# Mutating a nanobody against a Dyadobacter Hpt domain-containing protein

Target sequence: MDLTFLRNLMNGDERLVSNFVRIFREQAPKQIEEIQEALANEDWENFSNLVHSLKTQFAYLGLTDLSEQMKIMEFEVDNGDKNLLKPLLEHFHKEFRILSEKELQ

Starting nanobody: QVQLVETGGGLVQPGGSLRLSCTASGFTINDYFMNWVRQAPGKGLEWLSLIVGGVNLTSYADSVKGRFTISRDNAKNTLYLQMNSLQPDDTAVYFCARHDYDLDDLSGPISYHWGQGTQVTVSS

Predicted structure:
């Protein structure tokens, strides 16, 4: 995690930065479960909204590789090949688990 | 492409209330930190409030804390500022502003994209 950009956007408000990180830690795993459910239910609107939201959250936390994976899935669900979403999401889960074990504990 | 249009300004008596609206086009407000800023006659810009993109976190300048409330309606792509207990020194042009940065390149400078502003006058 690199919080430099988020801190700049928040005018150096360290309490606001800490609250953002806390909310991310609480909600991101739930949002990822909802993405998996949206895929299984072919709920493309909800899938798109959830990956879009996580793309922005990862970018603010300096997690640029994870943000790019969300951007790719957002493109594929909205404009591309929905058959790519399952392998893309499986790759994402693997990378996010590594992050969770190292950076979110 | 990016456009911000403030509305809802006007003349109000001391102690009164107004709600300002800022309708955005060319981008999704929930993706960005959105701000309210004002400029009183003959003075510099004063930052008032921000709302964090993607979550419901807000921050306020001490001068407006407890009186002003920032909010957004994502379905209308619209930012709001509820202003209560207005005083003559709240008289200003009020702007909504988006931080101007590239989500794909966060190493660049951060600036603001501004609306045209809406006049608020609190008569003494």
């Amino acid at each position: 995690m690199d919080l430099t950009f988020l801190r700049n956007l928040m005018n150096g408000d360290e309490r606001l930065v800490s609250n953002f990180v806390r909310i991310f830690r609480e909600q991101a795993p739930k949002q990822i479960e909802e993405i998996q459910e949206a895929l299984a239910n072919e709920d493309w609107e909800n899938f798109s909204n959830l990956v879009h939201s996580l793309k922005t959250q990862f970018a603010y936390l300096g997690l640029t590789d994870l943000s790019e994976q969300m951007k790719i899935m957002e493109f594929e669900v909205d404009n591309g090949d929905k058959n790519l979403l399952k392998p893309l999401l499986e790759h994402f889960h693997k990378e996010f688990r590594i992050l969770s074990e190292k950076e979110l504990q | 492409q990016v456009q911000l249009v403030e509305t809802g300004g006007g003349l109000v008596q001391p102690g009164g209330s107004l709600r300002l609206s800022c309708t955005a086009s060319g981008f999704t407000i929930n993706d960005y930190f959105m701000n309210w800023v004002r400029q009183a006659p003959g003075k510099g810009l004063e930052w008032l409030s921000l709302i964090v993109g993607g979550v419901n976190l807000t921050s306020y300048a001490d001068s407006v804390k407890g009186r002003f409330t920032i909010s957004r309606d994502n379905a209308k792509n619209t930012l709001y500022l509820q202003m209560n207990s207005l005083q003559p020194d709240d008289t200003a042009v009020y702007f909504c502003a988006r931080h101007d940065y590239d989500l794909d390149d966060l190493s660049g400078p951060i600036s603001y994209h501004w609306g045209q502003g809406t006049q608020v006058t609190v008569s003494s």

The target was an Hpt domain-containing protein from Dyadobacter, and the site was largely helical. Target residues Phe5, Leu9, Met10, Leu16, Phe20, Ile23 and Tyr60 offered a hydrophobic surface, accompanied by the polar Gln27, His52, Ser53, Thr56 and Gln57. The nanobody reached the site with its binding loops, CDR1, CDR2 and CDR3.

Residues are numbered sequentially along each chain, not by an antibody scheme. All structures and binding effects described here were computed, not measured. Each mutant was built on and compared with the running best, initially the starting nanobody.

## 1. Leu106Phe

Leu106, in CDR3, rested against the target's Phe5 and Ala59. Replacing it with phenylalanine gave a predicted loss. The mutant could not be placed reliably on the target, but a rigid ring may have fitted less well than leucine.

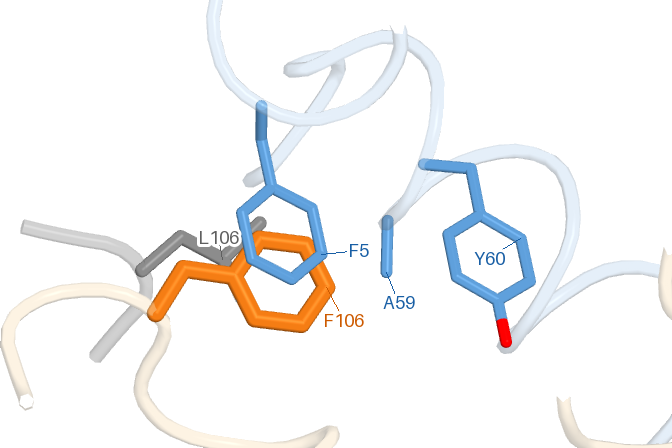
Leu106Phe near target Phe5, Ala59 and Tyr60, with the old side chain gray, the new one orange and target residues blue. These views use one predicted model apiece and draw its polar contacts as dashes; the text follows the consensus of the predictions, so the two can differ.

## 2. Leu57Trp

Tryptophan replaced CDR2's Leu57, which nestled among target Leu16, Asn19, Phe20 and Ile23. The predicted loss was large. No trustworthy pose emerged; the bulky indole probably overfilled a space suited to leucine.

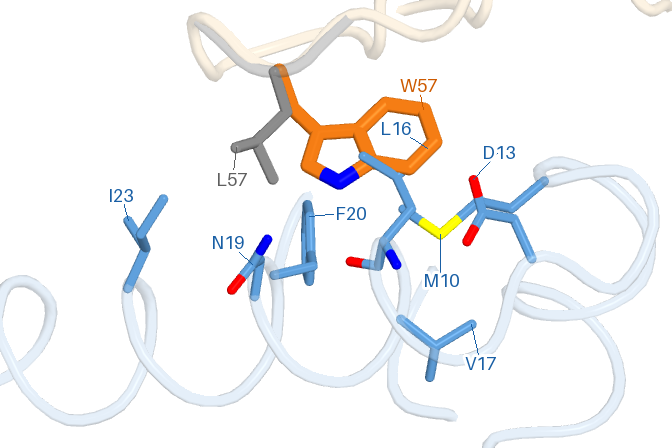
Leu57Trp, overlaid on the earlier pose, near target Leu16, Asn19, Phe20 and Ile23.

## 3. Asp31Leu

In CDR1, Asp31 touched and hydrogen-bonded to target His52, while its backbone bonded to target Tyr60. Leucine here brought a predicted loss. Its contacts were uncertain, but a hydrocarbon side chain could not have kept the bond to histidine.

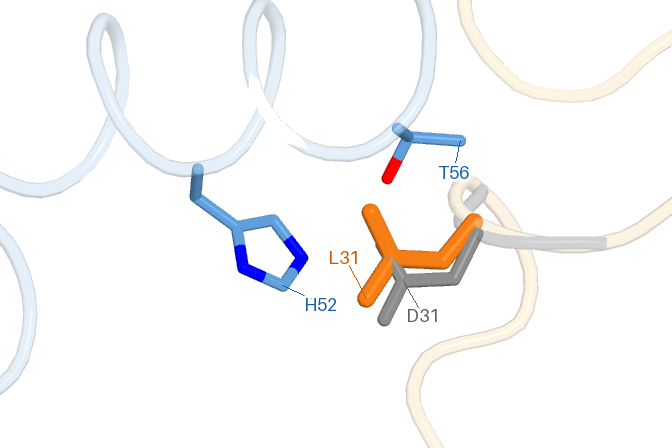
Asp31Leu, overlaid on the earlier pose, beside target His52 and Thr56.

## 4. Tyr101Gly

Tyr101 of CDR3 lay against target Phe5, Leu9 and Tyr60, hydrogen-bonding to the last. Mutation to glycine caused a large predicted loss. The complex was poorly defined, plausibly because removing the ring left a cavity and loosened the loop.

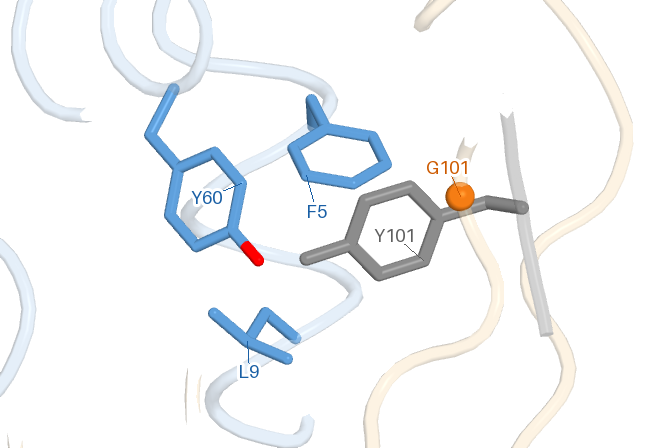
Tyr101Gly with target Phe5, Leu9 and Tyr60.

## 5. Val52Trp

The nanobody's Val52, a CDR2 residue touching target Met10, Leu16 and Phe20, became tryptophan. A predicted loss followed. Without a dependable pose, crowding by the much larger side chain was only a guess at the cause.

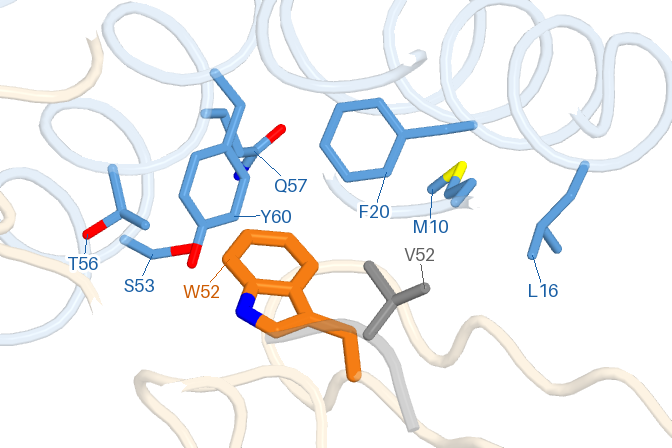
Val52Trp among target Met10, Leu16, Phe20 and Tyr60.

## 6. Val52Met

The same valine, still against target Met10, Leu16 and Phe20, was changed to methionine. The outcome was a predicted loss, with no reliable structure. Since a flexible chain and a bulky ring both fell short, this position may have preferred a compact residue.

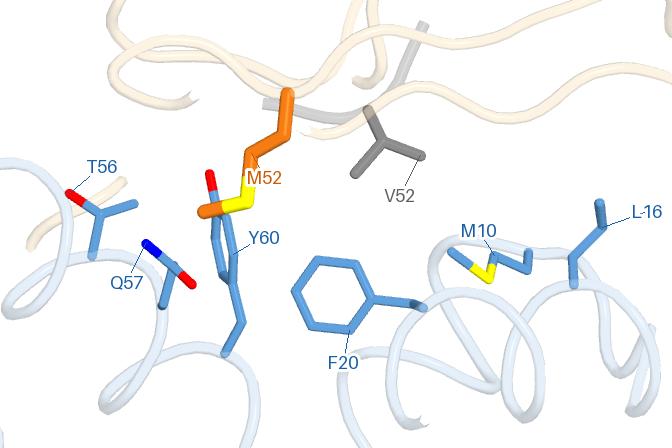
Val52Met among target Met10, Leu16, Phe20 and Tyr60.

## 7. His99Phe

His99 in CDR3 leaned on target Leu9. Swapping it for phenylalanine produced a predicted loss. The new contacts could not be established, but the mutation kept a ring while removing its nitrogens, hinting that polarity mattered here.

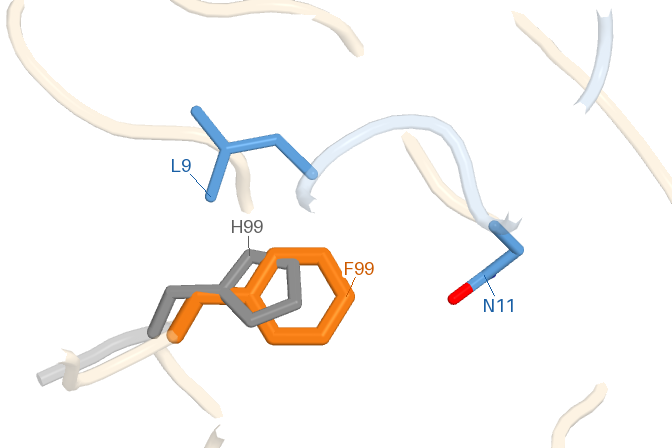
His99Phe, overlaid on the earlier pose, near target Leu9 and Asn11.

## 8. Phe33Ile

Isoleucine took the place of CDR1's Phe33, which spanned target Leu6, Leu9, Met10 and Tyr60. This mutant showed a predicted loss and an uncertain placement. Although also hydrophobic, isoleucine probably could not cover the same surface as the flat ring.

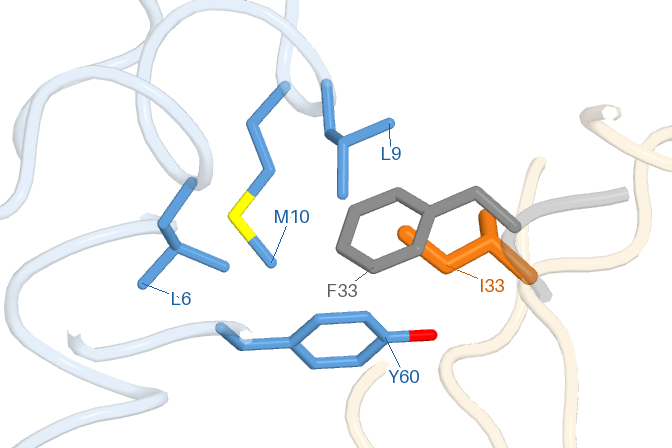
Phe33Ile with target Leu6, Leu9, Met10 and Tyr60.

## 9. Ile110Ser

Ile110 in CDR3 covered target Phe5 and Leu9. With serine there, the predicted loss was large. No convincing pose was found; a small polar side chain would presumably have left that greasy patch poorly covered.

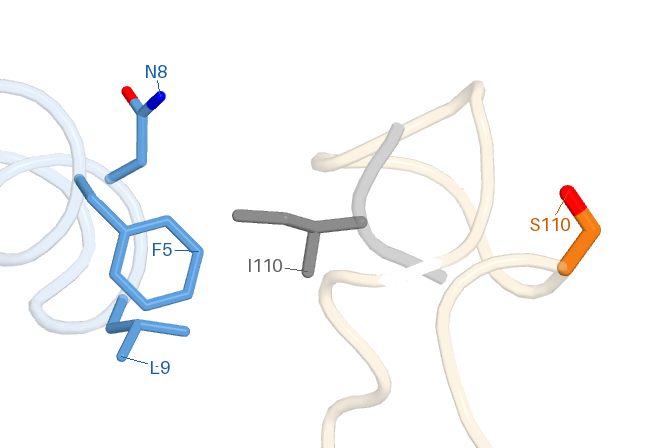
Ile110Ser, overlaid on the earlier pose, near target Phe5, Asn8 and Leu9.

## 10. Leu103Pro

CDR3's Leu103 only grazed target Thr56, Ala59 and Tyr60. Introducing proline led to a predicted loss, so the starting nanobody remained the running best. The mutant's pose was unresolved, and such light contacts explained little, though proline may have distorted the loop.

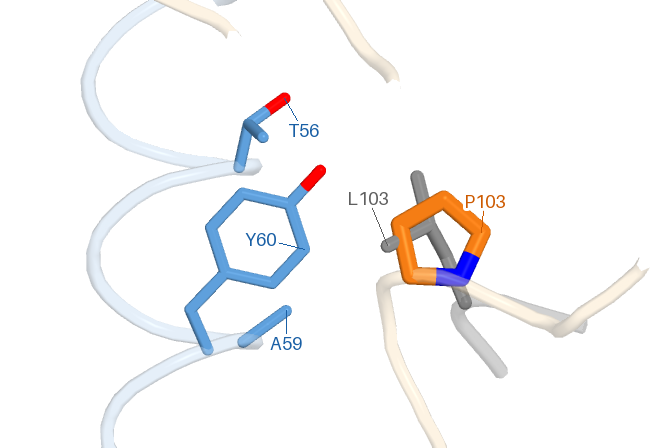
Leu103Pro, overlaid on the earlier pose, near target Thr56, Ala59 and Tyr60.

## 11. Gly54His

Gly54 in CDR2 had no consistent contact with the target. Histidine there left predicted binding essentially unchanged and was not kept.

The new residue touched target Ser53, Thr56 and Gln57, hydrogen-bonded to that serine, and bonded through its backbone to target Gln27. Nanobody Val55 and Ser59 gained contacts, but Val52 left target Met10 and Leu16. Those lost contacts, or the cost of burying a polar ring, may have cancelled the benefit.

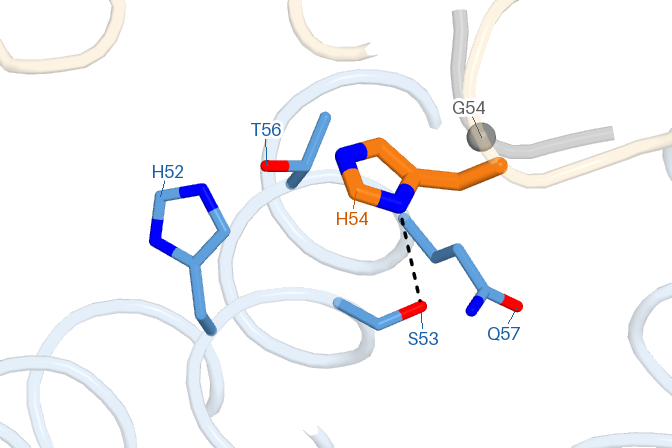
Gly54His with target His52, Ser53, Thr56 and Gln57.

## 12. Gly54Val

The same glycine, lacking a steady target partner, became valine. This gave a predicted gain, and the mutant became the running best.

Val54 settled against target Thr56, Gln57 and Tyr60, its backbone bonding to target Gln27. Nanobody Val55 reached target Ile23 and Gln57, while Ser59 traded its hydrogen bond to target Asp13 for contact with target Leu16. Nanobody Val52 again left target Met10 and Leu16. Histidine had produced the backbone bond too, so valine's advantage probably lay in its compact hydrophobic fit beside the tyrosine.

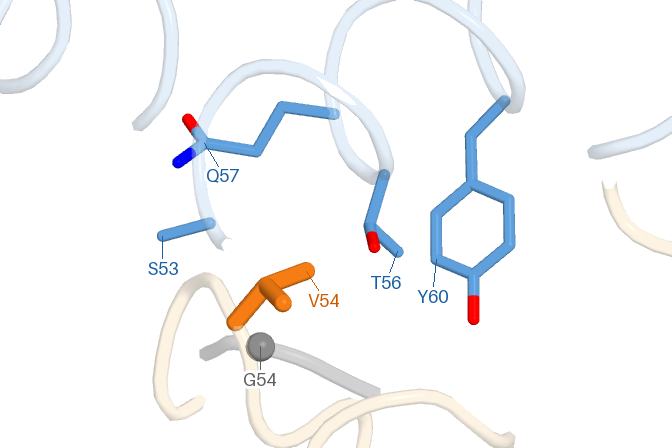
Gly54Val with target Ser53, Thr56, Gln57 and Tyr60.

## 13. Val54Leu

Leucine replaced the new Val54, which touched target Thr56, Gln57 and Tyr60 and bonded to target Gln27. The result was a predicted loss. Leucine kept the threonine and tyrosine contacts but lost both glutamines, and nanobody Leu106 parted from target Tyr60. The longer side chain may have pushed the backbone out of bonding range.

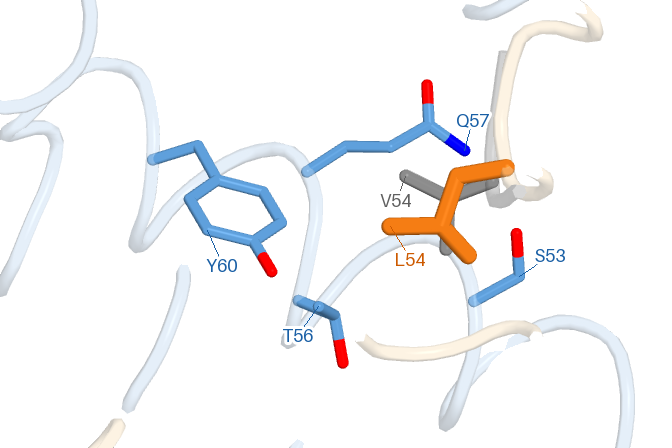
Val54Leu with target Ser53, Thr56, Gln57 and Tyr60.

## 14. Leu103Gln

In the running best, CDR3's Leu103 sat against target Tyr60. Changing it to glutamine meant a predicted loss. Gln103 found no lasting partner, and nanobody Leu106 also lost that tyrosine, suggesting that leucine had helped hold the loop against the target.

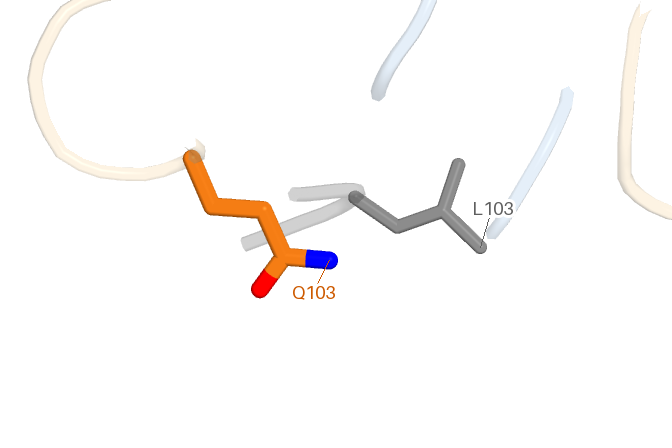
Leu103Gln, with the old binder overlaid on the new pose and no target residue close enough to draw.

## 15. Asp31Thr

CDR1's Asp31, still touching target His52 and hydrogen-bonded to it and to target Tyr60, became threonine. A predicted loss resulted. Both bonds survived, but the side chain now rested on target Thr56 instead of the histidine, and nanobody Leu106 left target Tyr60. Together with Asp31Leu, this suggested that aspartate's charge or shape mattered beyond hydrogen bonding.

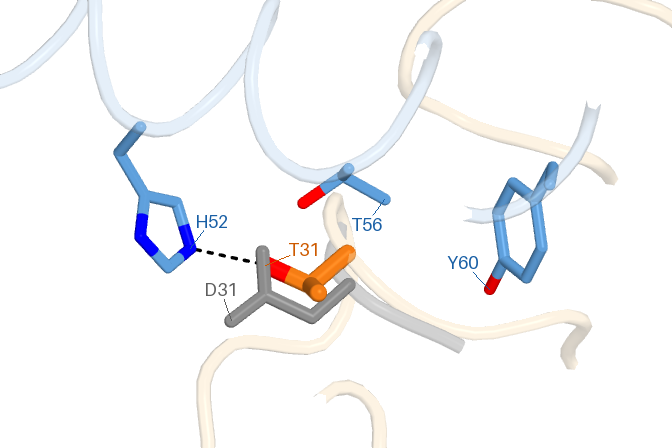
Asp31Thr with target His52, Thr56 and Tyr60.

## 16. His99Gln

Glutamine replaced CDR3's His99, which lay against target Leu9. A predicted gain made this mutant, still carrying Val54, the running best.

Gln99 hydrogen-bonded to the backbone of target Leu9. Nanobody Leu103 gained target Phe5, Thr56 and Ala59, while nanobody Leu106 released target Ala59 and Tyr60. The flexible amide probably reached a bond that histidine had missed and phenylalanine could not form, though the loop's repacking may also have helped.

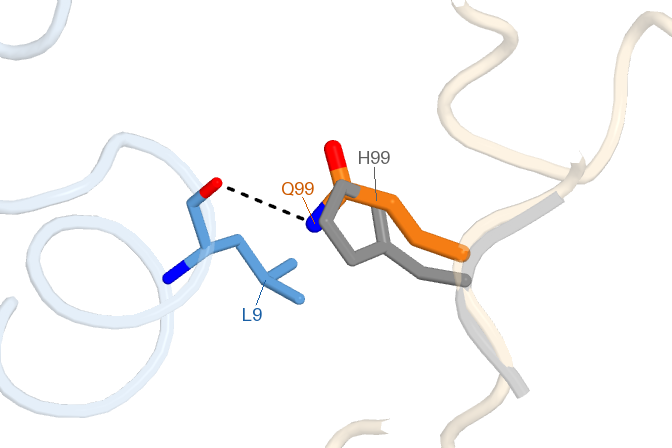
His99Gln beside target Leu9.

## 17. Val54Tyr

CDR2's Val54, in contact with target Thr56, Gln57 and Tyr60 and bonded to target Gln27, was mutated to tyrosine. The predicted loss was large, and valine stayed.

Tyr54 hydrogen-bonded to target His52 and touched target Ser53 and Thr56, but gave up valine's other partners. Nanobody Val55 also lost target Gln57. The ring was probably too large for valine's niche.

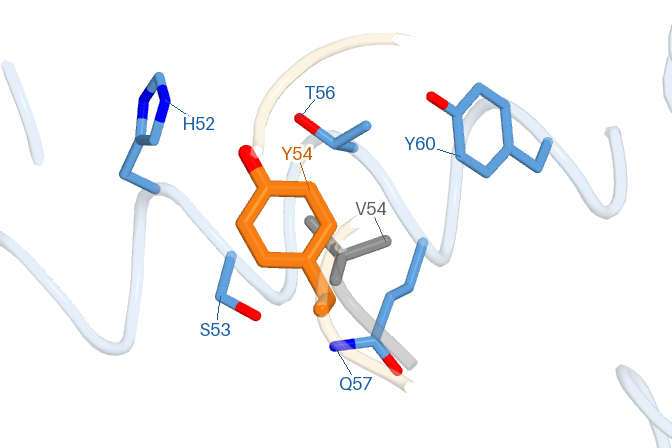
Val54Tyr with target His52, Ser53, Thr56, Gln57 and Tyr60.

## The final design and the target's preferences

The overall best was Gly54Val/His99Gln: QVQLVETGGGLVQPGGSLRLSCTASGFTINDYFMNWVRQAPGKGLEWLSLIVGVVNLTSYADSVKGRFTISRDNAKNTLYLQMNSLQPDDTAVYFCARQDYDLDDLSGPISYHWGQGTQVTVSS

It showed a large predicted gain over the starting nanobody, with moderate confidence in the modelled interface.

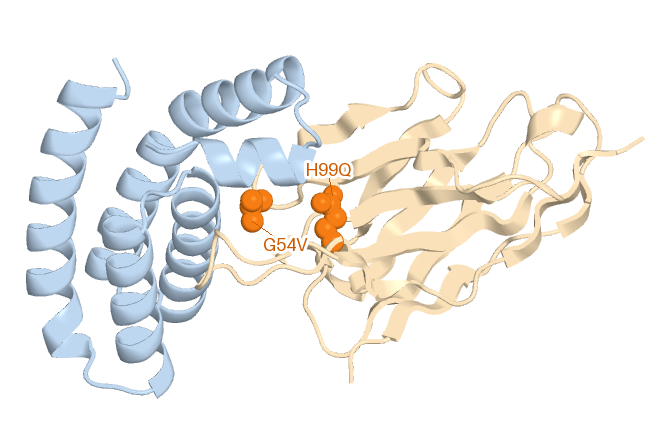
The final complex, with the target pale blue, the nanobody pale orange, and the Val54 and Gln99 side chains as orange spheres.

The predictions favored well-fitted hydrophobic side chains. Nanobody Phe33, Tyr101 and Ile110 covered the region around target Leu9, while nanobody Leu103 and Leu106 met target Phe5. In CDR2, medium-sized Leu57 and small Val52 and Val55 lay against target Phe20. Valine was the best residue tried at nanobody position 54, facing target Thr56, Gln57 and Tyr60.

Polar residues were favored where they had a specific partner: nanobody Asp31 with target His52, and nanobody Gln99 with the backbone of target Leu9.

Within the nanobody, the predictions argued against enlarging Val52, Val54, Leu57 or Leu106, removing the rings of Phe33 or Tyr101, and making Leu103 or Ile110 polar. They also disfavored proline at 103, phenylalanine at 99, and leucine or threonine at 31.